# Shaping a minibinder for bacterial superoxide dismutase

The target is a bacterial superoxide dismutase: MSYQAQDFGHLLGMQGFSENLLNNHFTLYHEHVERRNQTAAKLKVLAARGQEDTPEYASLKRCFGSQSSDMRLHELYFENLGGQNERSSASCLIEKLTDNFGSYQAWKEDFKITASISGVGWAILCQDHNNGKLNNLWLDEHHAGIPADYKPLLVLDVWEHSYMMDYGFKRPEYLETFFKNIDWDVVDRRLIV

The starting binder: MTILKMMAAIALVYLKDGGDKEELQERFDRYVKYFYTDGDDYDELNKEFEKLVKKVQKKLKKQ

Folding the sequences together gives this model.
């Protein structure tokens, strides 16, 4: 079944993100959706021909997972942007952050360290379903996805396309802009209590 | 093509700040791996990327 790209156009005008940067990033997201759909369609055609036991089918299966993960990570990133406040009154989330990291500020500093790792990829606040604990996770450029039983709560894209047009090499300034634009209500609703 | 459009913006920033072509080539190769599958023609895409880099270098010399 083909996946439909979501419309994140409501983010246009968000402070600290130029329309040129956002529109280019939306186009990249749409290409991820299209490539995932093309791979799914090719797999379906090969299956209808009885060609599941072939190198071509195996190669497409390898691509499908990462394409689907990258598509979804972009969606989660855009979904947790557009907030009006620096920090919400989401008491459950703040309590969990305090319990796991000692304070909101201690969590934020650890998240910024995670997001400052050399290279490109994703910084993600995750909840471990097994014990309810929160962790900051770095996903490298060619990652295998988020660990099983981890739920992403806050997703930050740290590929250069997410910030370089506006910030150049100044990733710390991009991070501050990201924090000012977090939609904490979205993050709080993702939390499993 | 979205990758070439993105690379034009990245190249402008990178080369203006004194970055060299080898570092820019590494960025391009990462984006090709990220966005393209085994069916894409790397050699053709890389030729377009090299033309793009030359264009950006010319723009920076005029400023």

All structures and binding outcomes here come from computation, not from measurement.

## 1. What do the binder swaps Arg27→Tyr and Tyr31→Gln do?

Predicted binding is weaker, and the variant cannot be placed reliably, so its contacts are unknown. In the starting binder's second helix, Arg27 forms a salt bridge with target Glu160, while Tyr31 lies against target Trp159 and hydrogen-bonds to His161. Losing the charge, the ring or both may be responsible. Neither swap is kept.

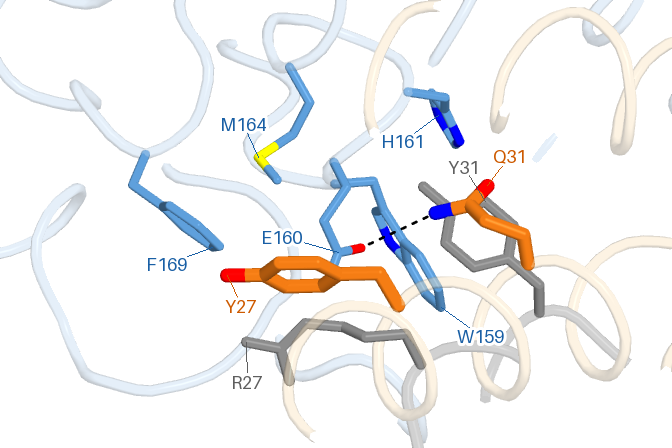
Arg27→Tyr and Tyr31→Gln near target Trp159, Glu160 and His161, with old side chains gray, new ones orange and target residues blue. Dashes in these pictures mark polar contacts in a single prediction; only those that persist from model to model count as bonds in the text.

## 2. How does the binder fare with Arg30→Tyr and Tyr34→Val?

The modelled interaction is essentially unchanged. On the second helix, Tyr30 still touches target Glu141 but loses arginine's salt bridge. Val34 gives up target His32 and Asp70 for Glu141 and His142, while keeping Trp159. Gains may offset losses, and the parent sequence stays the same.

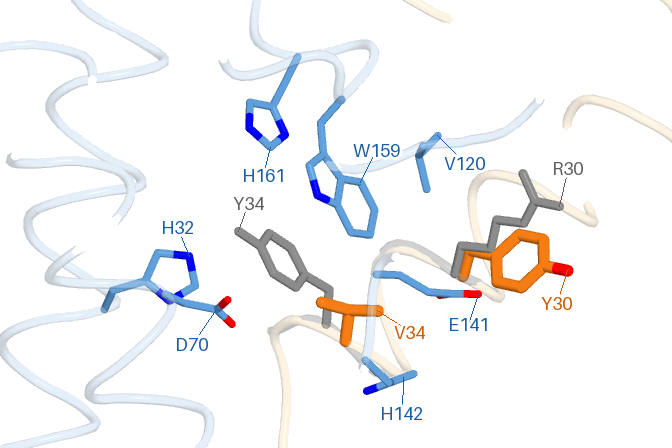
Arg30→Tyr and Tyr34→Val beside target His32, Asp70, Glu141, His142 and Trp159.

## 3. What follows from Thr2→Ile and Val13→Phe in the binder's first helix?

Predicted binding is much stronger. Ile2 loses threonine's hydrogen bond to target Glu31 but adds Asn24 to its contacts with Thr27, Leu28 and Glu31. Where Val13 reaches only target Met164, Phe13 also covers Met165, Gly168 and Phe169. Larger nonpolar side chains plausibly bury more surface, though their separate contributions are unknown. Both swaps enter the parent sequence.

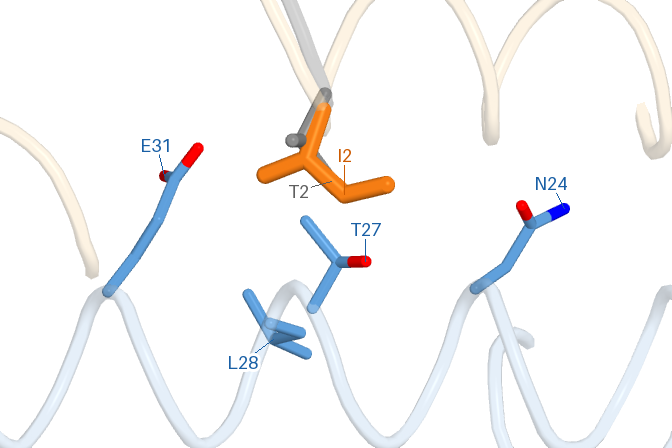
Thr2→Ile with target Asn24, Thr27, Leu28 and Glu31.

## 4. What if the binder takes Met6→Ile and Phe35→Met?

The pair is expected to enhance affinity. In the first helix, Ile6 keeps methionine's contacts with target Leu28 and His161. At the end of the second, Met35 retains target Leu28, His32 and a backbone hydrogen bond to Arg35, and adds Glu31. Flexible methionine may fit better than a ring, or isoleucine may lose less freedom on binding. Both swaps carry forward.

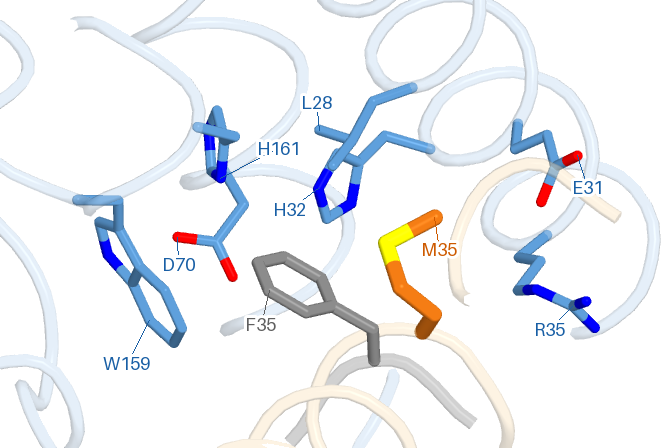
Phe35→Met among target Leu28, Glu31, His32 and Arg35.

## 5. Do the binder swaps Lys5→Thr and Asp38→Glu matter?

The modelled interaction gets weaker. First-helix position 5 only grazes target Asn24 with either residue, and loop residue Glu38 gains a hydrogen bond to target Ser59 where aspartate has no lasting partner. Elsewhere, binder Arg27 loses a salt bridge to target Glu141. The local contacts do not explain the decline, and both swaps are dropped.

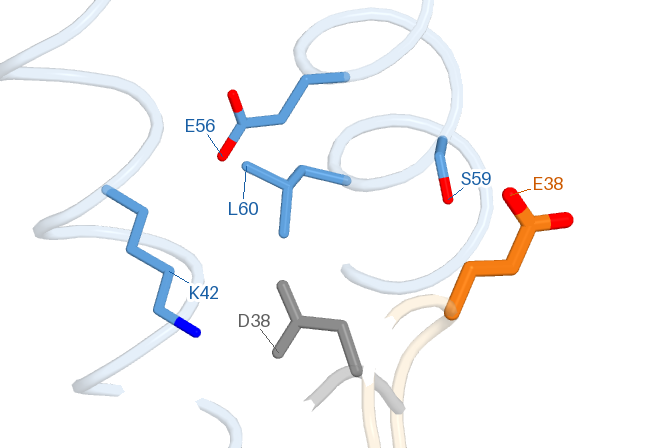
Asp38→Glu near target Lys42, Glu56, Ser59 and Leu60.

## 6. How do Arg27→Lys and Tyr34→His play out on the binder's second helix?

Together they are predicted to destabilize the complex. Arg27 bridges to target Glu141 and Glu160 and touches Val120, whereas Lys27 keeps only the Glu160 bridge. His34 holds target His32 and Trp159 but loses tyrosine's contact with Asp70. Shorter reach may matter, although the paired swaps obscure where. The parent sequence stands.

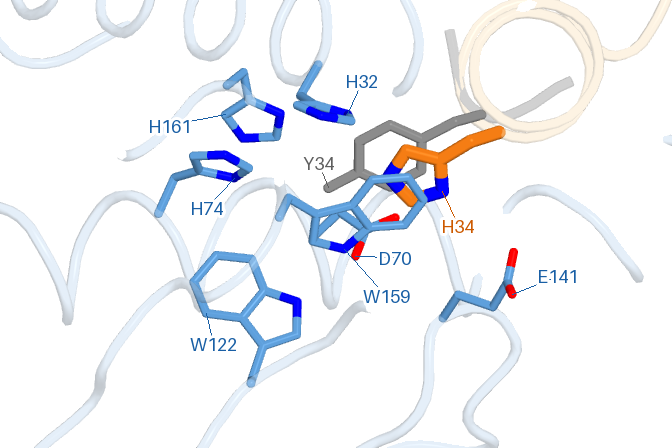
Tyr34→His with target His32, Asp70 and Trp159.

## 7. What comes of Arg30→Lys and Met35→His in the binder?

These second-helix swaps are expected to reduce affinity. Lys30 preserves the salt bridge to target Glu141 but lacks arginine's hydrogen bond to His142. His35 gains a hydrogen bond to target His32 while losing contact with Glu31. A new polar bond may not repay the cost of taking histidine out of water. Neither swap is retained.

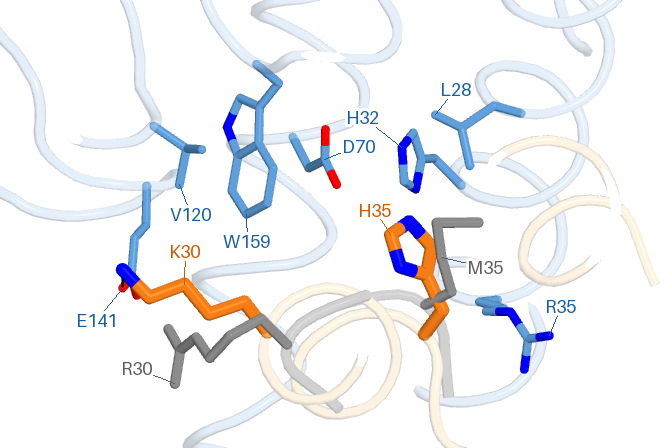
Arg30→Lys and Met35→His near target Leu28, His32, Arg35 and Glu141.

## 8. Where do Tyr31→Gln and Tyr36→Glu take the binder?

Predicted binding is much weaker. Gln31 still hydrogen-bonds to target His161 but loses tyrosine's packing against Trp159 and His161 and its hydrogen bond to Glu160. In the loop, position 36 moves from target Arg35 to Gln67. Lost aromatic packing is a plausible cause, consistent with step 1, though Gln31 is not tested alone. The variant is set aside.

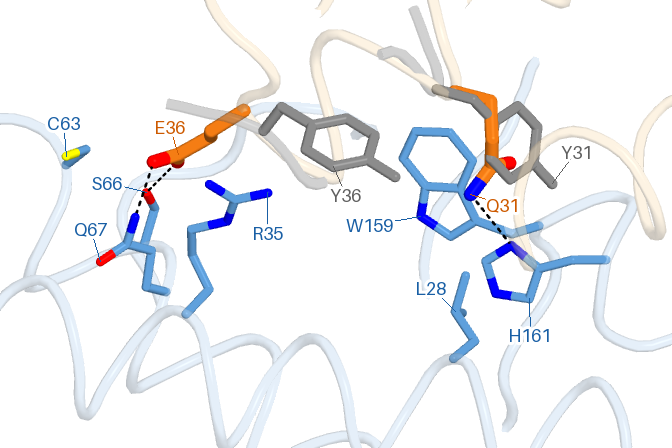
Tyr31→Gln and Tyr36→Glu with target Arg35, Gln67, Trp159 and His161.

## 9. What is the effect of Ile10→Phe and Met35→Asn on the binder?

The modelled interaction gets far weaker. In the first helix, Phe10 adds target His161 to isoleucine's Glu160 and Met164. Asn35 keeps the backbone hydrogen bond to target Arg35 but loses methionine's packing against Leu28, Glu31 and His32. Asparagine may be too short and polar, and the new ring may crowd its neighbors. The parent sequence is unchanged.

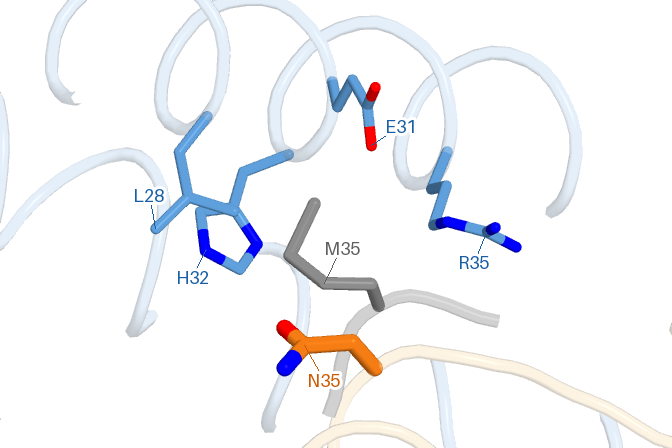
Met35→Asn beside target Leu28, Glu31, His32 and Arg35.

## 10. How does the binder respond to Ile2→Ala, Ile10→Phe, Arg27→Lys and Thr37→Pro?

This set is expected to reduce affinity sharply. Ala2 no longer packs against target Asn24 or Glu31, though its backbone bonds to the latter. Phe10 again adds target His161, Lys27 keeps only target Glu160, and loop residue Pro37 touches target Gln67 as well as Cys63. Too little bulk at position 2 or too much at 10 could contribute. None is adopted.

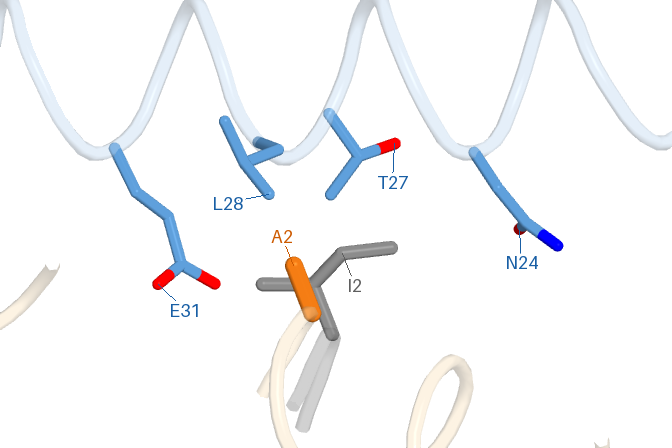
Ile2→Ala with target Asn24, Thr27, Leu28 and Glu31.

## 11. What happens with the binder swaps Arg27→Leu and Asp38→Glu?

They are predicted to destabilize the complex severely, with no trustworthy arrangement from which to read contacts. Leucine cannot reproduce arginine's salt bridges to target Glu141 and Glu160, while Asp38 has no stable contact to lose. Since the Glu38 variant in step 5 still docks, the missing positive charge is the likelier cause. Both swaps are discarded.

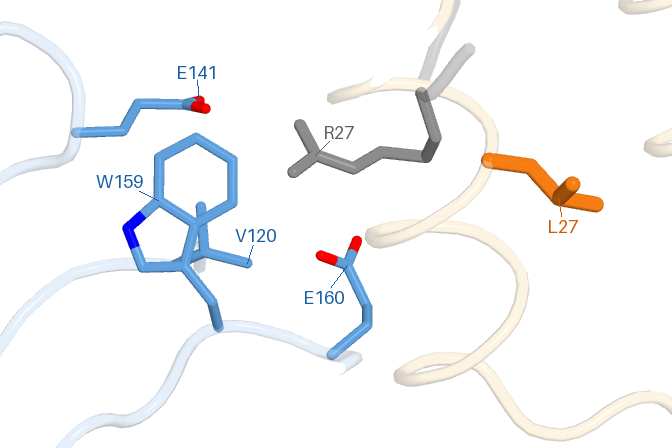
Arg27→Leu, overlaid on the parent's pose, near target Val120, Glu141, Trp159 and Glu160.

## 12. What do Phe13→Ile and Met35→Phe mean for the binder?

Predicted binding is weaker. Ile13 retains target Met164 and Phe169 but misses Gly168. Phe35 loses target Glu31 and packs against Arg35 without the backbone hydrogen bond. Both swaps move toward the starting chemistry, suggesting a preference for a ring at 13, a flexible chain at 35, or both. The parent sequence remains.

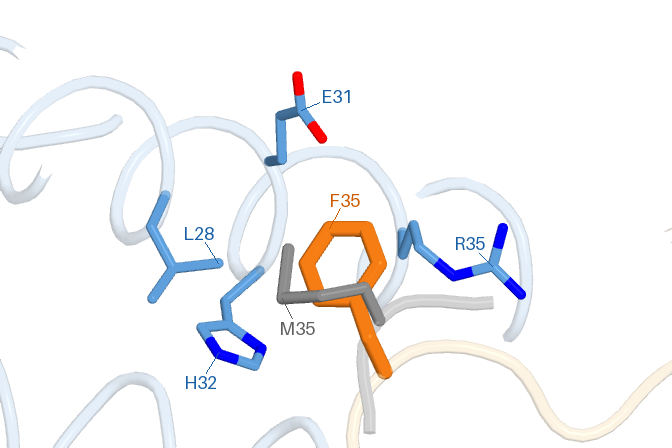
Met35→Phe among target Leu28, Glu31, His32 and Arg35.

## 13. How do Ala8→Arg, Phe13→Tyr, Tyr14→Leu and Thr37→Phe affect the binder?

Expected affinity stays about level. In the first helix, position 8 has no persistent target contact either way, and Tyr13 matches phenylalanine's contacts. Leu14 keeps target Phe169 but loses Met164 and a hydrogen bond to Glu160. Loop position 37 shifts from target Cys63 to Arg35. These sites seem tolerant, unless opposing effects cancel. The swaps are not carried forward.

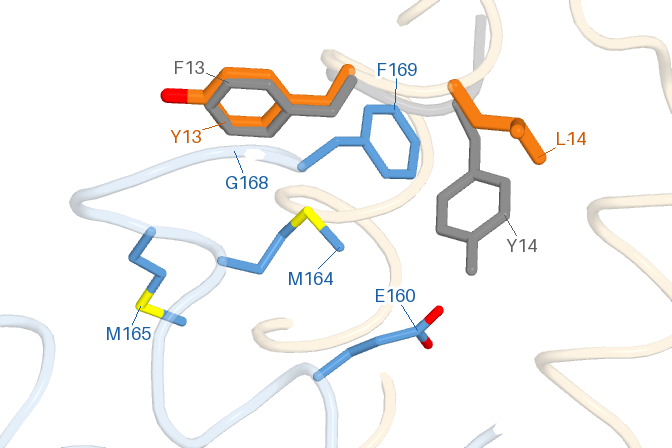
Phe13→Tyr and Tyr14→Leu near target Glu160, Met164, Gly168 and Phe169.

## 14. What results from Ile6→Trp and Arg27→Phe in the binder?

The modelled interaction gets much weaker, and the binder's placement is too uncertain to assign contacts. Tryptophan may overfill the space Ile6 occupies against target Leu28 and His161. Phenylalanine removes the charge that pairs with target Glu141 and Glu160, echoing steps 1 and 11. Neither swap is kept.

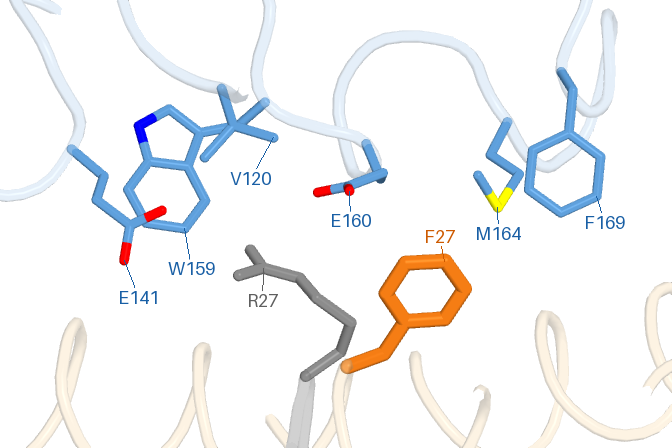
Arg27→Phe with target Val120, Glu141, Trp159 and Glu160.

## 15. What if the binder takes Ala9→Val, Arg27→Lys, Tyr36→His and Leu52→Ile?

The combination is predicted to stabilize the complex. In the first helix, Val9 adds target Met164 to alanine's contact with Met165. Loop residue His36 leaves target Arg35 to rest against Cys63 and Gln67 and hydrogen-bond to Ser66. Lys27 keeps only the bridge to target Glu160, and third-helix position 52 makes no lasting contact before or after.

Lys27 also appears in steps 6 and 10, where predicted binding falls, so the new contacts at 9 and 36 are a more plausible explanation, though no swap is isolated. All four are kept.

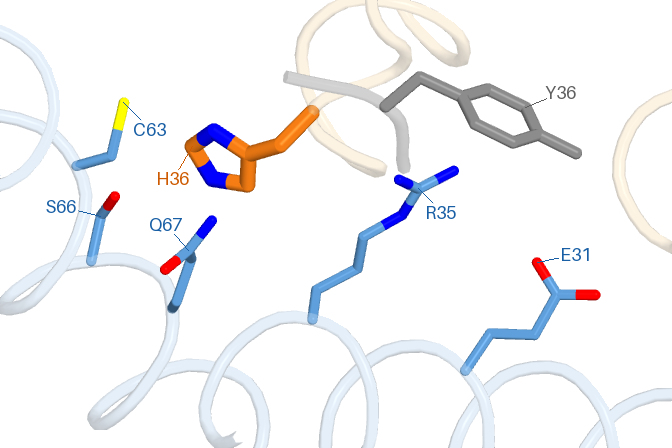
Tyr36→His near target Arg35, Cys63, Ser66 and Gln67.

## What does this target want from a binder?

The best design combines steps 3, 4 and 15, with a confidently modelled interface and far stronger predicted binding than the start.

Its sequence: MIILKIMAVIALFYLKDGGDKEELQEKFDRYVKYMHTDGDDYDELNKEFEKIVKKVQKKLKKQ

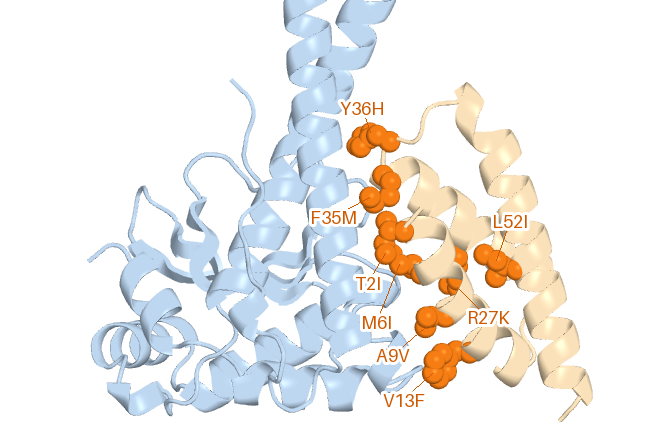
The final complex, with the target pale blue, the binder pale orange and side chains that differ from the start as orange spheres.

Because swaps always come in groups, preferences at single positions are inferences. Along the binder's first helix, the predictions favor branched nonpolar side chains: Ile2 and Ile6 around target Leu28, and Val9 and Ile10 against target Met164. They also favor an aromatic ring at binder position 13, spanning target Met164, Gly168 and Phe169.

On the second helix, the predictions favor a positive charge at 27, either arginine or lysine, facing target Glu160. Binder Tyr31 supplies both a ring and hydrogen bonding at target Trp159, Glu160 and His161, while flexible Met35 suits target Leu28, Glu31 and His32. Binder Arg30 pairs with target Glu141 and binder Tyr34 meets target Trp159, though these two appear more replaceable. In the loop, His36 offers a polar ring to target Ser66 and its neighbors.

The predictions most consistently disfavor an uncharged residue at binder position 27. They also argue against glutamine at 31, large rings at 6 or 10, alanine at 2, and asparagine or histidine at 35.